The target is the lipopolysaccharide export system protein LptA from Betaproteobacteria.

Target sequence: MMLRHFFLYCLIALFVTPAWAEKADKDKPIEIEADTVTVNDAKKISVYTGNVIVTQGTLLIKADKLVVREDESGFQHSSSYGNPTTFKQKREGKDEYMEGSAQRIEYDGRMDKVQLYSKAWVKRANDIVHGDYIMYDANAEYSEVIGGGSKSATPATPTGRVKAIIQPKSKPAQDNQ

Starting minibinder: QIEFTFKKNLKVLLKLLKRFLKRIEKNKKDDDDDDSYYFTYYDGDDFEISIRYDKKKPRFTIRFQN

Co-folded model of the target and the binder:
């Protein structure tokens, strides 16, 4: 009798505490795999090269080369390179993933800003945007897409007009006849 | 957050990496008995930093407990 009541009490406490207080990806271990690593600790730079894979919780980054450095103010700056370099991460509190691809991806830890350079795309759920440059500013909840004009006109999609994921330009109603 | 961030002092990781790379270079010529080199740094109850280099499949694995 007492053991069953004790078990029920412990189950309720576990359900309330650990289930609702899951850590974000930032609190999870970081794991980096690479073929080669070089370090300049005086300059606070490390370079990882060759089939680079970074994980932290649901975050997955793949690159040919990753450069991690600390800027003059003590904030992290990271650069990943590849043809392409990619990331994927589950959105916190949502059942959907954000994915991105480019030849170079820059993360600015001071501004909490991500920039994708060259043959870039970002996908969120069913929405995808392509561009020569894509920026996402997490603090301002703002994104910007530049390029994809005449150079991107060859794909089947309407690539001559590139819009930010959050702020597409006005689109005239199309006459389908 | 779509980029990983070291919350703890990145300086410690870089110093340990530098020492580990120097140890690998020093032992490369004289030792062929082990399949890998590894180093673990343990500060408190949690595992803090692990660095491994596999000699047969030349590849680094670094784990940092944030």
């Amino acid at each position: 009798m007492m053991l069953r009541h004790f078990f029920l009490y412990c189950l309720i406490a576990l359900f309330v505490t650990p289930a609702w207080a899951e850590k974000a990806d930032k609190d999870k271990p970081i794991e980096i795999e690479a073929d080669t690593v070089t370090v300049n600790d005086a300059k606070k730079i490390s370079v990882y090269t060759g089939n680079v894979i970074v994980t932290q919780g649901t975050l997955l980054i793949k690159a040919d080369k990753l450069v991690v450095r600390e800027d003059e103010s003590g904030f992290q700056h990271s650069s990943s390179y590849g043809n392409p370099t990619t990331f994927k991460q589950k959105r916190e509190g949502k059942d959907e993933y954000m994915e991105g691809s480019a030849q170079r991806i820059e993360y600015d830890g001071r501004m909490d800003k991500v920039q994708l350079y060259s043959k870039a795309w970002v996908k969120r759920a069913n929405d995808i945007v392509h561009g020569d440059y894509i920026m996402y500013d997490a603090n301002a909840e703002y994104s910007e897409v530049i390029g994809g004009g005449s150079k991107s006109a060859t794909p089947a999609t309407p690539t001559g007009r590139v819009k930010a994921i959050i702020q597409p330009k006005s689109k005239p109603a199309q006459d389908n006849q | 957050q779509i980029e990983f961030t070291f919350k703890k002092n990145l300086k410690v990781l870089l110093k340990l990496l530098k020492r580990f790379l120097k140890r690998i270079e020093k032992n490369k010529k004289d030792d062929d008995d082990d399949d890998s080199y590894y180093f673990t740094y343990y500060d408190g109850d949690d595992f803090e930093i692990s660095i491994r280099y596999d000699k047969k499949k030349p590849r680094f694995t670094i784990r940092f407990q944030n």

All structures and binding outcomes here come from computed predictions of the interface, not from measurements.

The first mutant is K7→I. In the starting binder, the initial baseline, K7 rests against target K26 and forms a salt bridge with D27. The mutant's predicted affinity comes out about even, so the baseline stays. I7 meets target I30 and Q76, with a backbone hydrogen bond to the latter, which may offset the lost salt bridge.

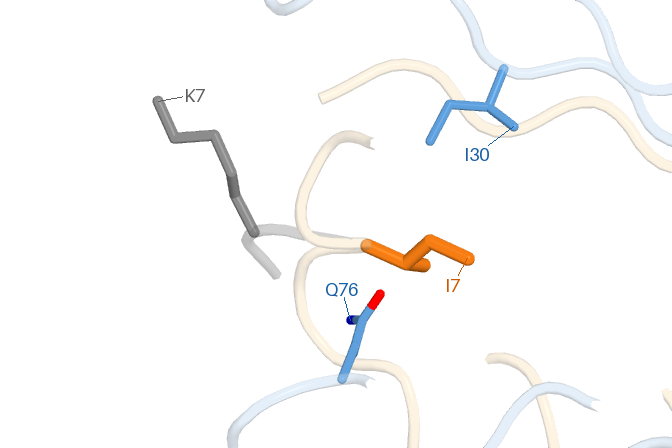
K7→I near target I30 and Q76, with the old binder overlaid on the new pose, the old side chain gray, the new one orange and target residues blue. The close-ups each come from a single predicted structure, whose polar contacts are dashed; the description keeps to bonds found in a majority of the models.

I2→L + K7→L + L21→K alters the binder's contacts with target F87 and V114 (I2), K26 and D27 (K7), and V39 (L21). The mutant is dropped, with weaker predicted binding. L2 moves to target L59 and Y107, L7 only grazes the surface, and K21 finds no stable partner. Lysine seems a poor match for nonpolar V39, though any of the three could be responsible.

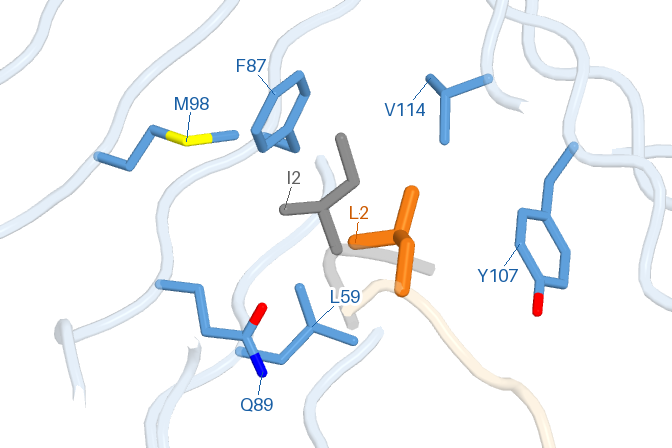
I2→L with target L59, F87, Y107 and V114.

Next is I2→T + P58→D + R59→K. Besides I2's hydrophobic contacts, this affects P58, which brushes target D35, and R59, which forms salt bridges with target E33 and D35 and hydrogen-bonds to the G50 and N51 backbone. The mutant is predicted to bind far less strongly and is discarded. No reliable pose emerges. Lysine cannot match arginine's spread of hydrogen bonds, and D58 may repel target D35.

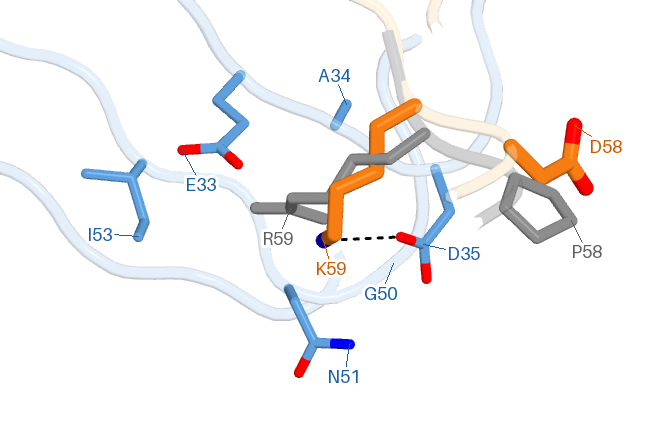
R59→K and P58→D near target E33, D35, G50 and N51.

Q1→R + N66→V changes both ends of the binder. Q1 touches target K26 and hydrogen-bonds to Q89 and Y107, while N66 hydrogen-bonds to the K26 backbone. Predicted engagement wanes, and the baseline holds. V66 reaches target I30, but R1 puts a positive charge near target K26. Repulsion and lost hydrogen bonds are plausible causes.

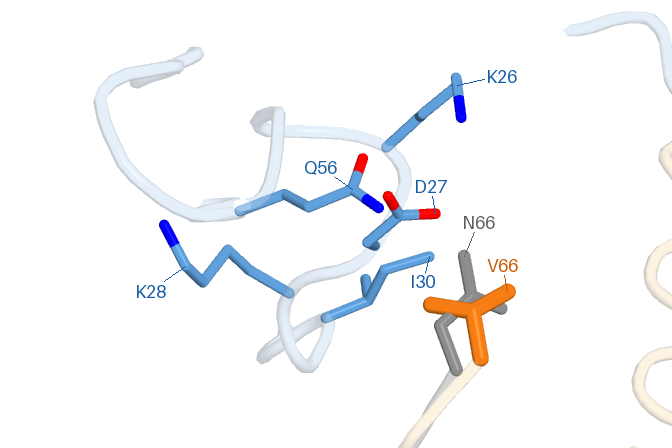
N66→V near target K26, D27 and I30.

In L13→Y + Q65→N, both original residues are peripheral: L13 skims target Y48, and Q65 skims D27 and P29. Relative to the baseline, the mutant is predicted to bind better and takes its place. Y13 has no consistent partner and N65 only brushes target P29, so their contacts do not explain the gain.

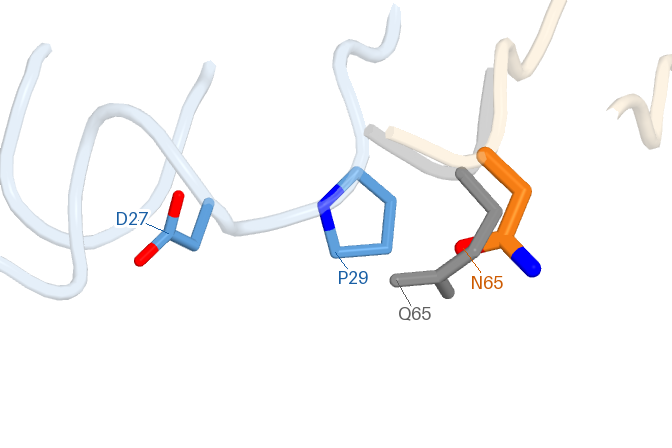
Q65→N beside target D27 and P29.

R59→N + F60→H + R63→W falls on the binder strand that pairs with the target. R59 holds its polar network, F60 pairs backbones with target A34 and covers D35 through V37, and R63 leans on target P29. Predicted affinity comes out far behind, and the mutant is rejected. It has no dependable pose. Losing R59's charge and F60's hydrophobic ring could both matter.

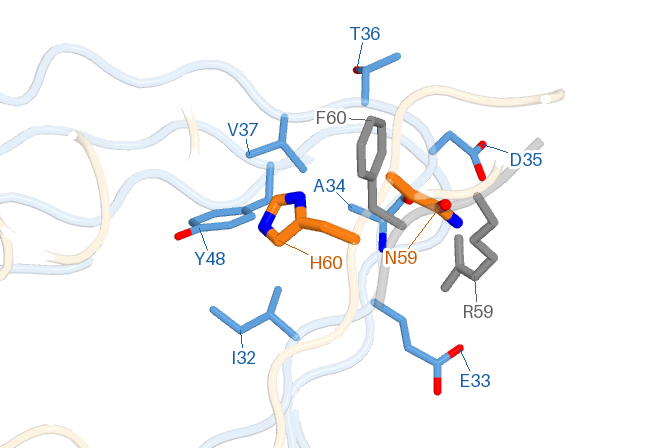
R59→N and F60→H, overlaid on the earlier pose, with target E33, A34, D35, T36 and V37.

Q1→S + K7→I + F64→I replaces Q1's hydrogen bond to target Y107, K7's salt bridge to target D27, and the ring of F64, which lies against target I30 and I32. This one becomes the baseline, with better predicted binding. I64 keeps the backbone pairing with target I30, I7's backbone bonds to target Q76, and S1 makes only light contacts. Binder F4 gains target F87 and Y107, so a better-seated N-terminal loop may be the reason. K7→I alone made no clear difference earlier.

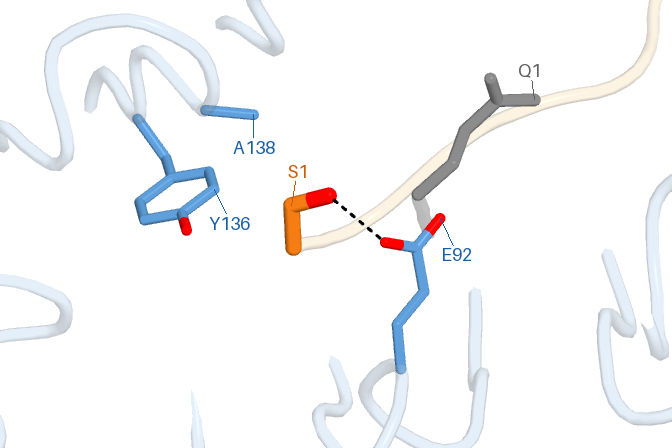
Q1→S near target E92, Y136 and A138, with the old binder overlaid on the new pose.

I2→A + L17→S shortens two side chains: I2, now against target Q89, M98 and Y136, and L17, which covers target V37 and V39. The mutant is expected to bind far less strongly and is set aside. Neither replacement holds a contact, the pose shifts, and binder F4 leaves target L59 and I61. These patches seem to need larger nonpolar partners.

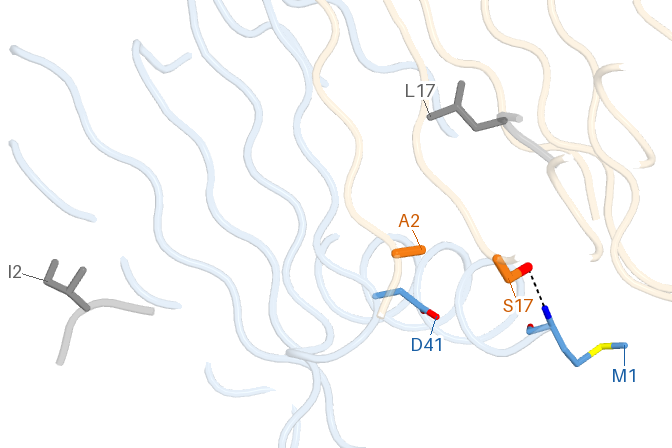
I2→A and L17→S with target M1 and D41, the old binder overlaid on the new pose.

I2→V + Y13→E + R59→K revisits I2 and R59 and replaces Y13, which now hydrogen-bonds to target Y48. Modelled engagement falls sharply, leaving the baseline in place. In a shifted pose, V2 makes only glancing contacts and E13 no lasting ones. K59 retains just the salt bridge to target E33, suggesting that charge alone cannot stand in for arginine, although the effects cannot be separated.

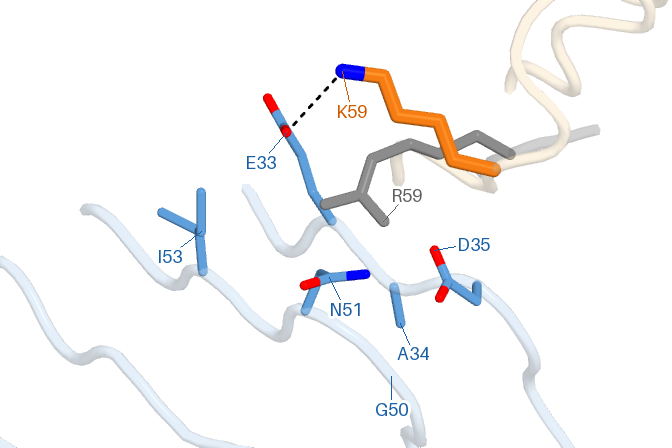
R59→K with target E33, D35, G50 and N51.

I7→L + I62→M changes two binder residues that bond through their backbones, to target Q76 and I32 respectively. The mutant is predicted to bind far worse than the baseline and is dropped. Both bonds survive, and M62 even adds side-chain contact with target I32 and Y48. However, binder I2 loses target Y136, and F4 loses F87 and V114. The loop may sit less well, but the local contacts do not show why.

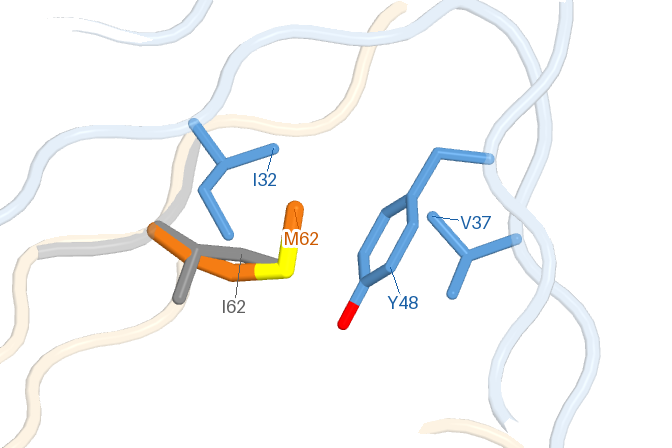
I62→M with target I32, V37 and Y48.

In E3→Q + Y13→F + R63→K, the original E3 bonds through its backbone to target Q89 and lies near the like-charged E92. Y13 hydrogen-bonds to target Y48, and R63 forms a salt bridge with target E31. Predicted affinity is about level, so nothing carries forward. Q3 keeps the backbone bond without the charge, while F13 and K63 lose their polar links. These effects may be small or may cancel.

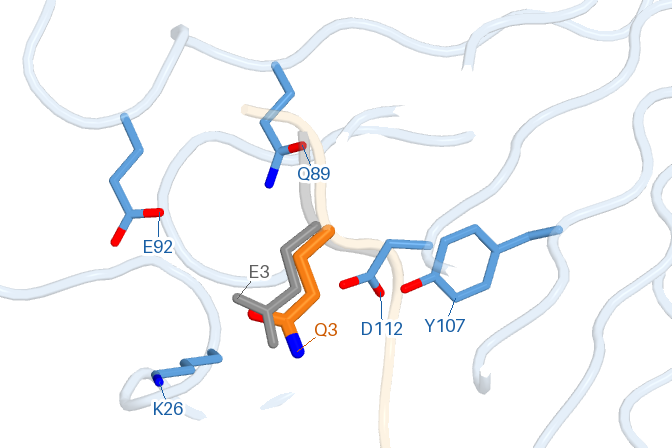
E3→Q with target K26, Q89 and E92.

T5→F replaces a small binder loop residue that touches target I30. The mutant is a keeper, predicted to bind better, and is the new baseline. F5 reaches target I30, V54, L59, I61 and V68. As the only mutation it earns the credit, probably because its ring fills a hydrophobic pocket that threonine cannot.

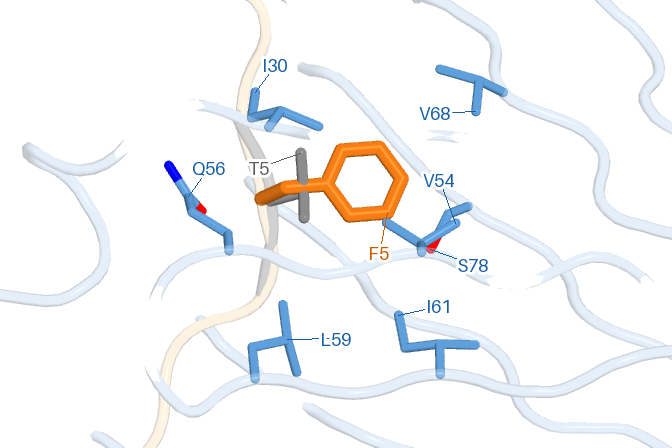
T5→F among target I30, V54, L59, I61 and V68.

F6→E + F60→Y alters F6, which rests on target Q76, and F60, which pairs with target A34 and covers T36 and V37. The mutant is predicted to bind about as strongly and is not adopted. The pose shifts, and E6 hydrogen-bonds to target Y107 but approaches the acidic D112. Y60 preserves F60's contacts, so either ring appears to fit.

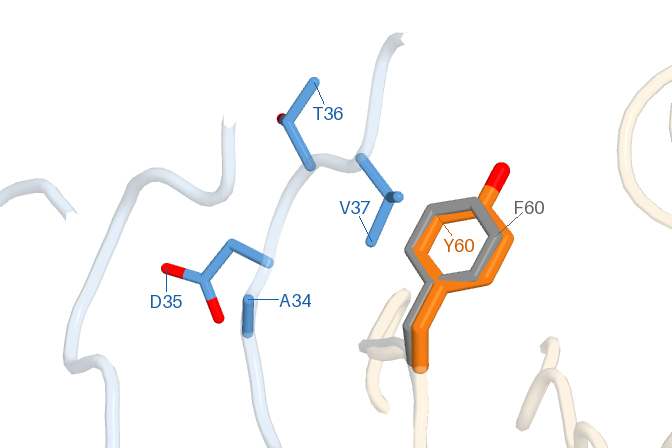
F60→Y along target A34, D35, T36 and V37.

L10→Y enlarges a binder helix residue lying against target E70 and Q76. Predicted engagement is essentially unchanged, as is the baseline. Y10 adds contacts with target K44, V68 and R69 and hydrogen bonds to S46 and the V68 backbone. The cost of stripping water from these polar groups may cancel the benefit.

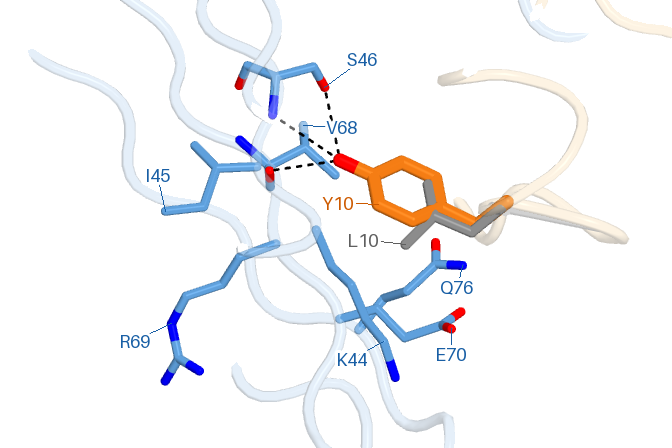
L10→Y with target K44, S46, V68, R69, E70 and Q76.

F5→D + K18→I + R63→Q replaces the binder's pocket-filling ring and two residues that form salt bridges, K18 with target D41 and R63 with target E31. Predicted binding is far worse than the baseline's, and the mutant is discarded. D5 leaves the pocket and both salt bridges disappear. Given the T5→F result, the lost ring is the likeliest cause, since a carboxylate is costly to bury among nonpolar side chains.

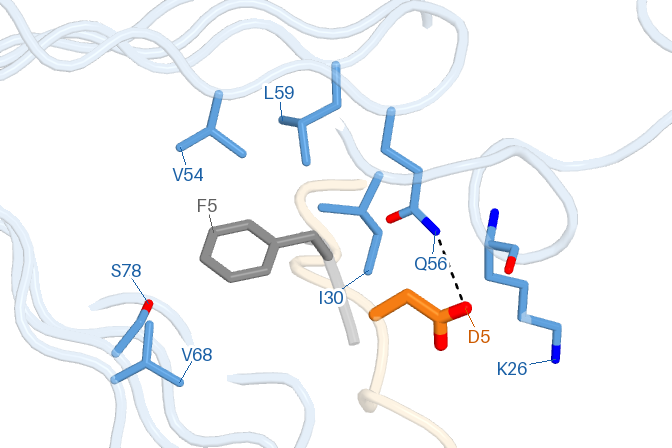
F5→D with target I30, V54, L59 and V68.

E3→M + L10→Y + D33→P changes E3, which touches target K26 and Q89 near the acidic D112; L10, against target E70 and Q76; and binder D33, which has no regular target contact. Predicted affinity comes out about even, and the baseline stands. Y10 again adds hydrogen bonds, and P33 stays clear. M3 reaches target F87, V114, Y136 and A138, but binder I2 loses M98 and Y136, so the neighbors may simply trade contacts.

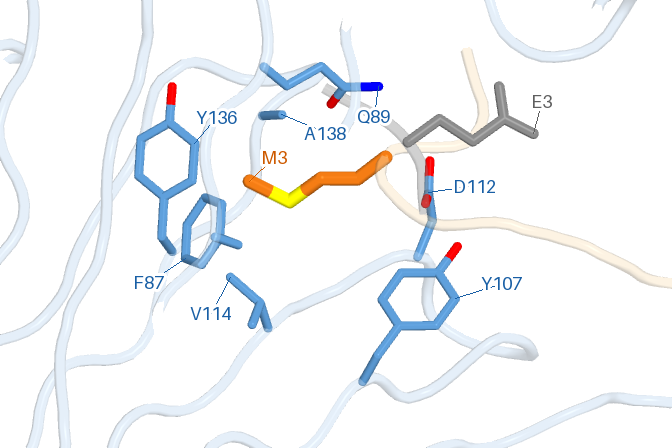
E3→M with target F87, Q89, V114, Y136 and A138.

F6→E, on its own, replaces the binder ring resting on target Q76. The prediction is neither gain nor loss, and the baseline is retained. E6 only grazes target I30 and Q76, suggesting that this side chain contributes little.

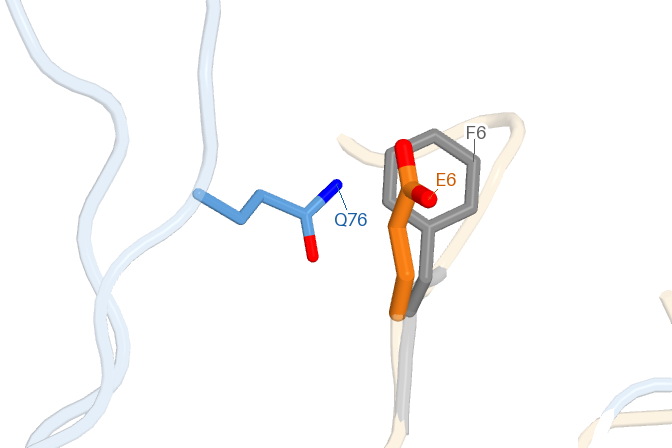
F6→E beside target Q76.

The best design overall carries Q1→S + T5→F + K7→I + L13→Y + F64→I + Q65→N. It is predicted to bind far better than the starting binder, with a confidently modelled interface.

Final minibinder: SIEFFFIKNLKVYLKLLKRFLKRIEKNKKDDDDDDSYYFTYYDGDDFEISIRYDKKKPRFTIRINN

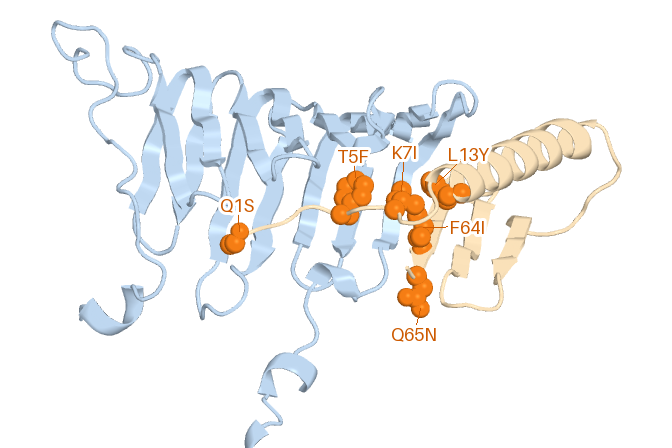
The final complex, with the target pale blue, the binder pale orange and side chains that differ from the start as orange spheres.

The predictions favor a hydrophobic N-terminal loop on the binder. The clearest evidence is for F5, whose ring sits among target I30, V54, L59, I61 and V68. Beside it, F4 meets target F87, Y107 and V114, and I2 meets M98 and Y136. The modelled interface also rests on binder F60, I62 and I64 pairing backbones with target A34, I32 and I30, on R59 bridging target E33 and D35, and on helix residues L14, L17 and L21 covering the patch around target V37 and V39. Binder positions 3, 6 and 10 appear tolerant, and position 60 accepts tyrosine.

The predictions argue against shrinking I2, replacing R59, putting polar or charged side chains at binder positions 5, 17 or 21, placing arginine at position 1 near target K26, and combining I7→L with I62→M. These warnings all come from combined mutations, so the blame on any one residue remains an inference.